Biochemist: The target is the BnaA01g32690D protein from Pentapetalae, possibly just one domain of it, and the starting design is a 94-residue minibinder.

Target: MEGGEEAGAEIMVDSKDLQQQSKALDKLTDRVEDRQLDSNRVQSAMASIAASREADLNAKRLREKELASVKINAADVELIVNELELEKNVVERTLREHKGDAVAATRELLSRYPL

Starting design: NEEEEEEEEETEEEKEKRKKKIEEFFEEFKEILEYESLEEMLEEMKKLYEKYAHVFEGPLNWVRRIKRRFIRIMRLFRKILERRKEEEEEEEEQ

Computed backbone of the complex, before any changes:
Amino acid sequence: MEGGEEAGAEIMVDSKDLQQQSKALDKLTDRVEDRQLDSNRVQSAMASIAASREADLNAKRLREKELASVKINAADVELIVNELELEKNVVERTLREHKGDAVAATRELLSRYPL
Amino acid sequence: NEEEEEEEEETEEEKEKRKKKIEEFFEEFKEILEYESLEEMLEEMKKLYEKYAHVFEGPLNWVRRIKRRFIRIMRLFRKILERRKEEEEEEEEQ
Repeated sequence: MEGGEEAGAEIMVDSKDLQQQSKALDKLTDRVEDRQLDSNRVQSAMASIAASREADLNAKRLREKELASVKINAADVELIVNELELEKNVVERTLREHKGDAVAATRELLSRYPL
Repeated sequence: NEEEEEEEEETEEEKEKRKKKIEEFFEEFKEILEYESLEEMLEEMKKLYEKYAHVFEGPLNWVRRIKRRFIRIMRLFRKILERRKEEEEEEEEQ
């Protein structure tokens, strides 16, 4: 009895109102030249959105590639891992974010994982 | 003879006082971490440890954990400092 399933929230639309909306929409889109211009504008907008999204993804990949290329001292990684008792991957990433500076990385790690 | 050794809890006043002392310790520690010189930072950490030694001498596990981790951080910075000095000496021998 306590099976509180919510019924699917389907919105009931009066069929007469739906027909009136469909008919009005048909009138708005019934001009052939306007449809071609609207189609070109939609395709151009979609291409612009896709280009922007691809640029965002490429920027993220470049940032990750730059971080992965930062040289870090393995001795610093071991030292921080052993003394702060943190995961190696966390320590390595933090060192890379701070250009290999062990003191700056330790400050950041202490801010994230307080005593 | 009673078996009242289970635990003596600190009064609420004592708990609040200890918590406030630890909060003061952390605020001072944050300031020390902003020093540019690692040597100065480590020296100030040693002074801070001595200033709060009476707080860290208690038997409470959470206080002991804070003490242990602070000592580990001092050790970490000391090892980094020693390595930097060794690297400087090797460069000057060239």

How does the design sit?

Structural biologist: Every structure here, and every gain, loss or tie, is a computational estimate rather than a measurement. The binder's fourth helix supplies most of the interface. Its L76 rests among target L79, I80, E83, L84 and T106, while its F26, F29, L33, R69, F70 and I73 gather around target L110 and L115. Binder L38 meets target V103. Binder R72, R75, K79 and R83 form salt bridges with the target's acidic D76, E83 and E85.

Biochemist: The opening round makes the replacement R83K in the binder's fourth helix. Is it predicted to bind more tightly than the starting design?

Structural biologist: No, less tightly. Lysine keeps the salt bridge to target D76, so the contacts alone don't explain the drop. Arginine's longer reach and broader charged group may suit that carboxylate better. The starting design remains the incumbent, our best so far.

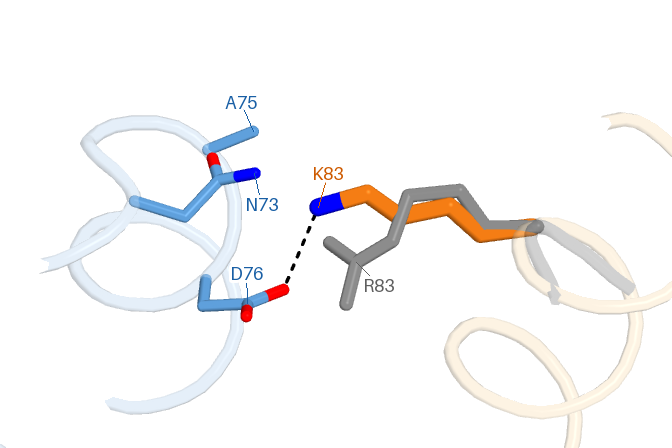
R83K near target N73, A75 and D76, with the old side chain gray, the new one orange and target residues blue. Throughout, dashed lines are the polar contacts of just the one model drawn; a bond that most other predictions lack is treated as absent in the text.

Biochemist: Take I73V, in the same helix. Is predicted binding up, down or flat?

Structural biologist: Up. Isoleucine touches target L110 and L115, whereas valine, a carbon smaller, keeps only L110. Losing a contact doesn't explain a gain, though the smaller side chain might let its neighbors settle more comfortably. I73V becomes the incumbent, and we build on it.

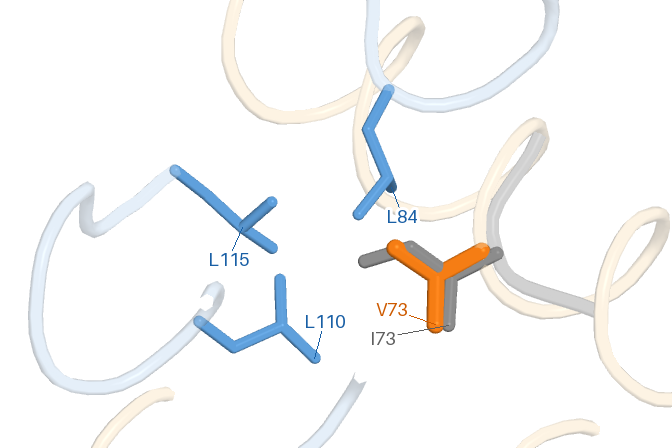
I73V with target L84, L110 and L115.

Biochemist: Rate R75H, L76F and R83E together: do they help, hurt or make no difference?

Structural biologist: They are predicted to hurt badly. Binder positions 75 and 83 lose their salt bridges to target E83 and D76, respectively. Phenylalanine at 76 keeps target L79, I80 and T106 but loses E83 and L84. Contacts shift elsewhere too, including a new bridge from binder R69 to target E85. Weaker charge pairing is a plausible cause, but no single replacement can take the blame.

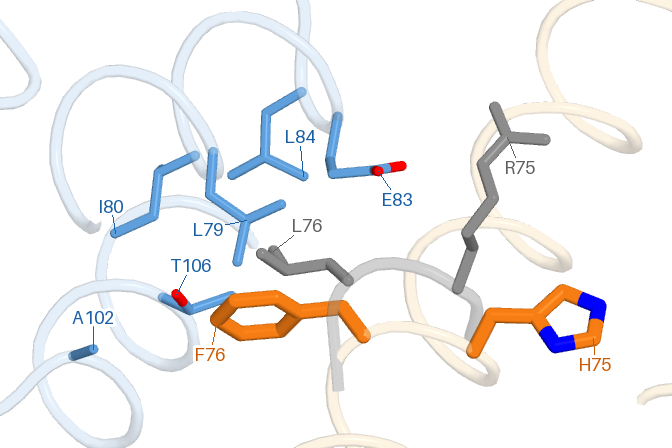
L76F and R75H with target L79, I80, E83, L84 and T106.

Biochemist: Do F26Y, L76M and R84E render the binder less effective in the prediction?

Structural biologist: Yes, far less effective. Tyrosine, in the second helix, stays against target L115 and adds a hydrogen bond to its backbone, and methionine reaches the same residues as leucine. However, binder position 84 loses the incumbent's salt bridge to target D101, and binder R68 loses its bridge to target E85. The charge reversal or methionine's flexibility could be costly, but this round can't separate the replacements.

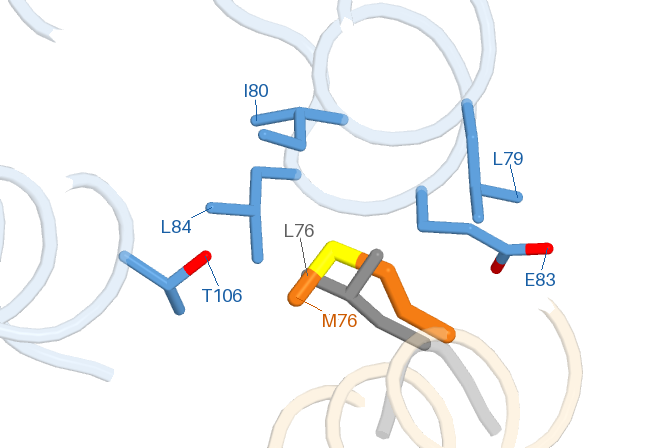
L76M with target L79, I80, E83, L84 and T106.

Biochemist: Is K17E, in the second helix, expected to bring stronger binding than the incumbent's?

Structural biologist: No, predicted binding roughly matches it. Neither side chain has a lasting contact with the target. The bridge from binder R68 to target E85 disappears here too, which suggests that it matters little by itself. K17E isn't kept.

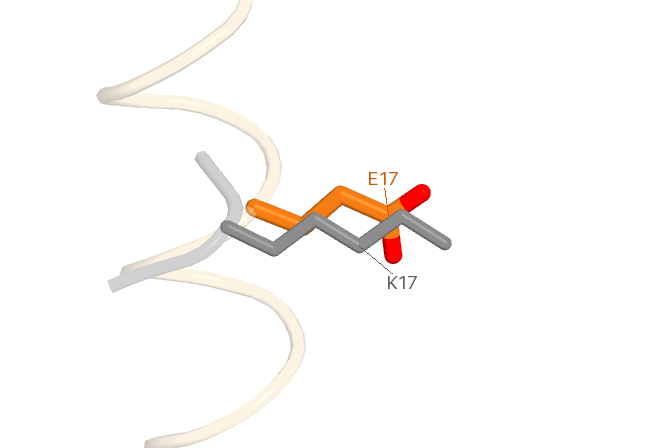
K17E, with no target residue near enough to draw.

Biochemist: Does the model have K30Q binding more tightly than the incumbent?

Structural biologist: No, about as tightly. Although it lies in the second helix beside binder F29, position 30 doesn't engage the target as lysine or glutamine, so its charge seems dispensable. The incumbent stays.

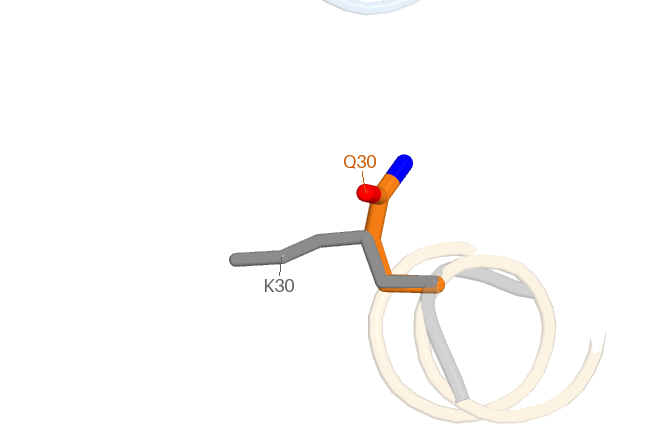
K30Q, with no target residue within drawing range.

Biochemist: Now F70Y, R75D and L76Y, all in the fourth helix. Which way does predicted binding go?

Structural biologist: Down, by a lot. Tyrosine at 70 still meets target L115, but aspartate at 75 gives up the bridge to target E83. Tyrosine at 76 keeps only target L79 and I80, and binder R72 loses its hydrogen bond to the backbone of target N82. Both aromatics tried at 76 lose target E83 and L84, hinting at a poor fit, though both come with other replacements.

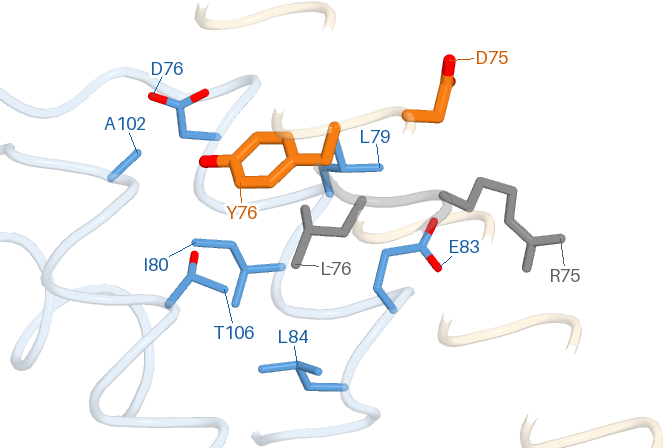
L76Y and R75D with target L79, I80, E83, L84 and T106.

Biochemist: How would you rate R83Y?

Structural biologist: It hurts predicted binding severely. The salt bridge to target D76 gives way to a glancing contact. Tyrosine is large but uncharged, so bulk apparently can't substitute for a positive charge here.

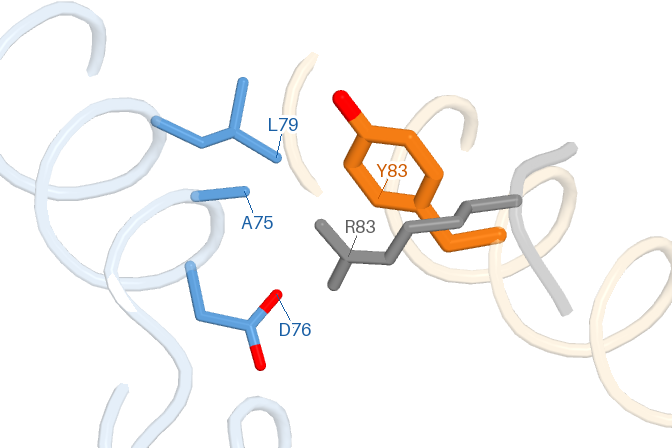
R83Y with target A75, D76 and L79.

Biochemist: Is E86A expected to make the binder less effective?

Structural biologist: No, about equally effective. This position is roughly a helical turn beyond binder R83, and neither glutamate nor alanine holds on to the target. The incumbent is unchanged.

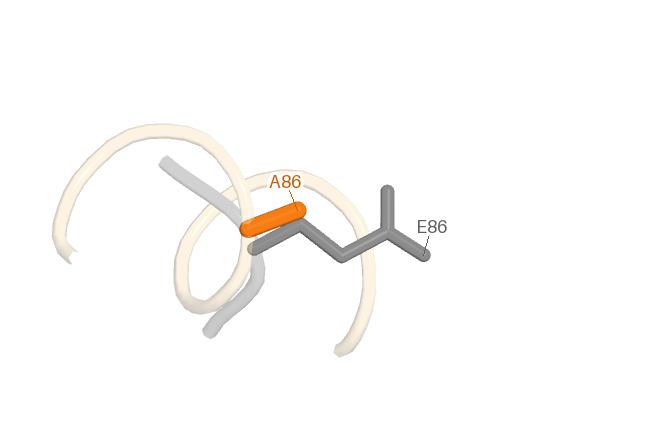
E86A, with no target residue close enough to show.

Biochemist: Does L38T, in the third helix, strengthen predicted binding?

Structural biologist: No, it weakens it. Both side chains touch target V103, but threonine is shorter and more polar, and probably covers that hydrophobic residue less well. Binder R68 also loses its bridge to target E85, although K17E tolerates the same loss.

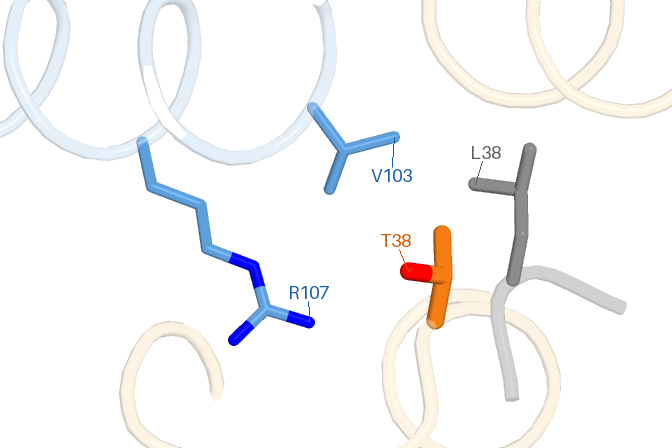
L38T with target V103 and R107.

Biochemist: Is the R83V variant predicted to bind more tightly?

Structural biologist: No, much less tightly. Short, uncharged valine loses hold of target D76 altogether. Lysine keeps the bridge and costs less than valine or tyrosine, so I infer that charge matters most here, with arginine's shape adding something.

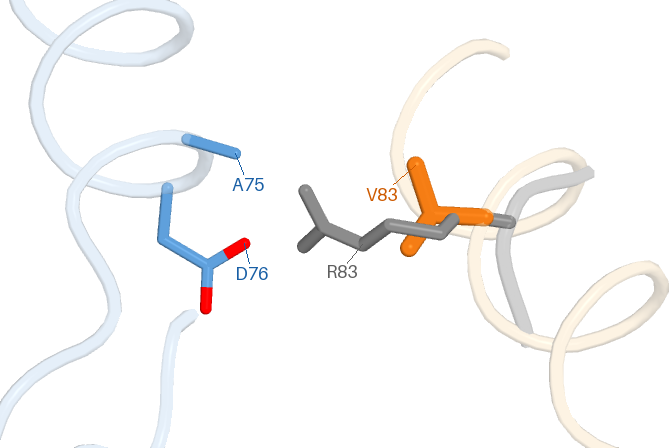
R83V with target A75 and D76.

Biochemist: Up, down or flat for F26L, R75Q and L76E?

Structural biologist: Down, in the prediction. Leucine at 26 still meets target L115, though binder R69 no longer does. Glutamine at 75 only grazes target E83, without a salt bridge. Glutamate at 76 loses target L84 but keeps the other neighbors and hydrogen-bonds to target T106. That bond may partly offset putting a charge in a greasy patch, but the individual effects are unresolved.

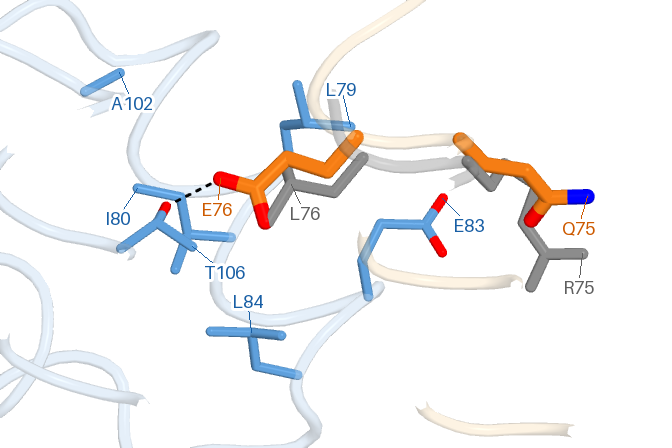
L76E and R75Q with target L79, I80, E83, L84 and T106.

Biochemist: Do R68M, R72E and R83K help, hurt or come out neutral?

Structural biologist: They hurt greatly, by the model's estimate. The binder can't be placed reliably, so there are no new contacts to interpret. In the incumbent, binder R68 pairs with target E85, R72 with target E83 and E85, and R83 with target D76. Glutamate at 72 would plausibly repel those nearby acids, and R83K is already unfavorable alone.

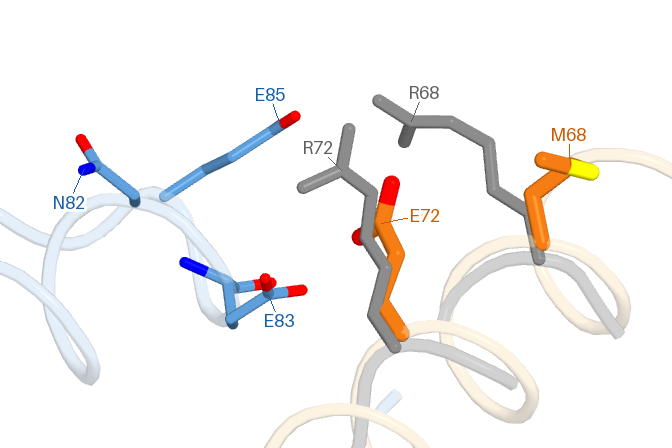
R72E and R68M with target N82, E83 and E85.

Biochemist: Does K79E, in the fourth helix, leave the binder less effective?

Structural biologist: No, it is predicted to be about as effective. Glutamate loses lysine's bridge to target E83 but still leans against target L79, and binder I80 gains contact with target V103. Binder R72 and R75 may already give target E83 enough positive partners. The incumbent keeps its lysine.

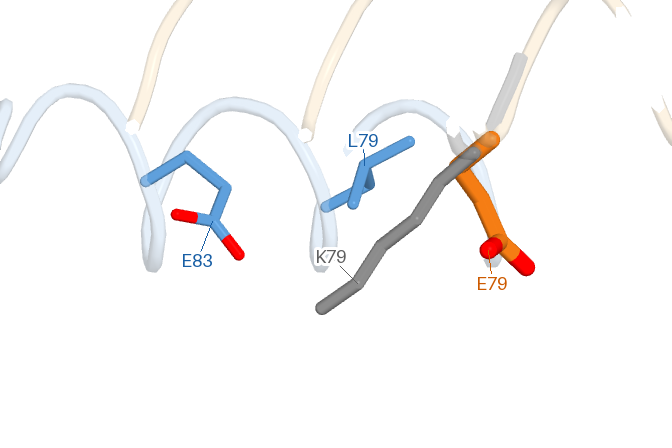
K79E with target L79 and E83.

Biochemist: Does stronger binding result from R72L, computationally?

Structural biologist: No, predicted binding weakens sharply. Arginine bridges target E83 and E85 and hydrogen-bonds to the backbone of target N82. Leucine retains only nonpolar contact with target E83, and binder R75 no longer nestles against that residue. As a lone replacement, this points to the arginine's polar network as an anchor.

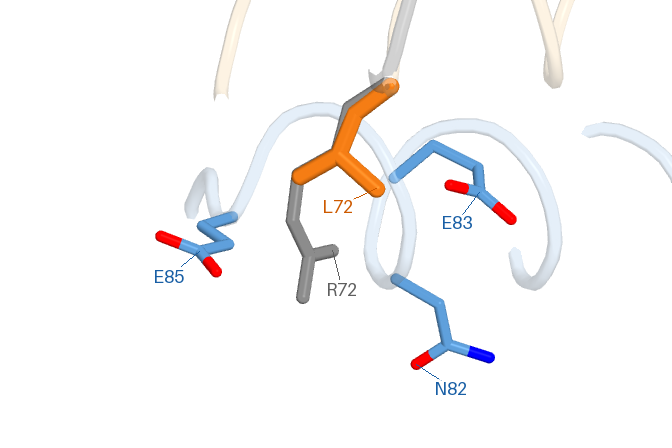
R72L with target N82, E83 and E85.

Biochemist: Are F25M, F26K and I80L together predicted to bind more tightly than the incumbent?

Structural biologist: Yes, more tightly. Methionine at 25 reaches target L115, which phenylalanine there doesn't. Lysine at 26 trades a nonpolar contact with that residue for a hydrogen bond to its backbone. Leucine at 80 settles against target L79, A102 and V103, which isoleucine only brushes. New hydrogen bonds also join binder R69 to the backbone of target L84 and Y113, and binder E36's backbone to target R107. Fuller packing and these bonds could both contribute, but the credit belongs to the combination, which becomes the incumbent.

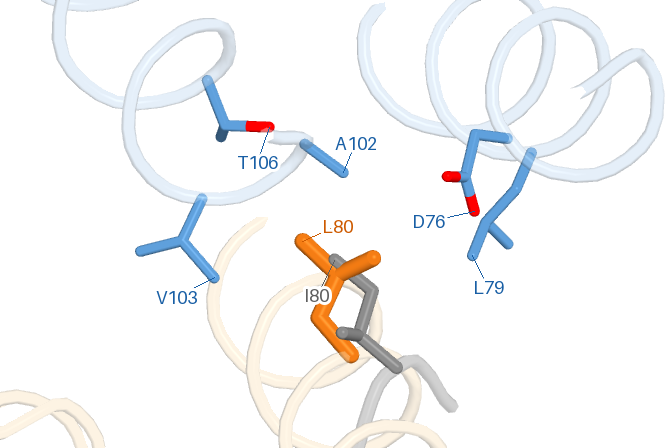
I80L with target D76, L79, A102, V103 and T106.

Biochemist: Which design is best overall?

Structural biologist: That one, carrying F25M, F26K, I73V and I80L. It is predicted to bind better than the start, with a confidently modelled interface.

Final design: NEEEEEEEEETEEEKEKRKKKIEEMKEEFKEILEYESLEEMLEEMKKLYEKYAHVFEGPLNWVRRIKRRFIRVMRLFRKLLERRKEEEEEEEEQ

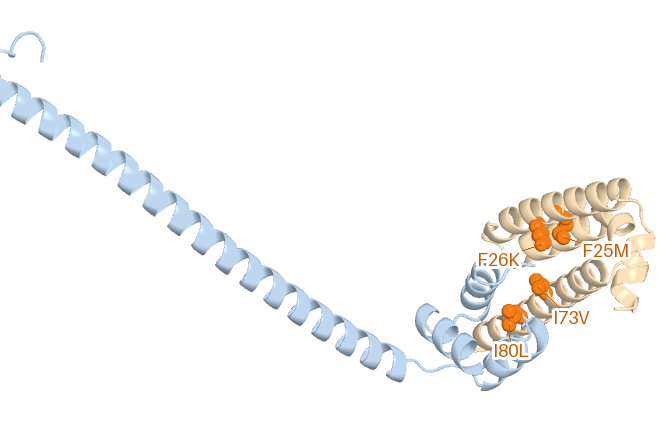
The final complex, with the target pale blue, the binder pale orange and side chains that differ from the start as orange spheres.

Biochemist: So what does this target want from a binder?

Structural biologist: The predictions favor hydrophobic contact bordered by positive charge. The clearest preferences are for arginine at binder 72, facing target E83 and E85, and at binder 83, facing target D76. Leucine beats threonine at 38, against target V103, and valine beats isoleucine at 73, against target L110.

Combined replacements give softer support for keeping binder R75 and L76, and for M25, K26 and L80, which engage the target's terminal L115 and the patch around A102. Binder F29, L33 and F77 also cover target L110, but are untested. Positions 17, 30, 79 and 86 tolerate the changes tried.

The predictions argue against removing the charge at binder 72 or 83, or even using lysine at 83. More tentatively, avoid aromatic or acidic side chains at 76, and acids at 75 or 84, where they would face the target's own carboxylates.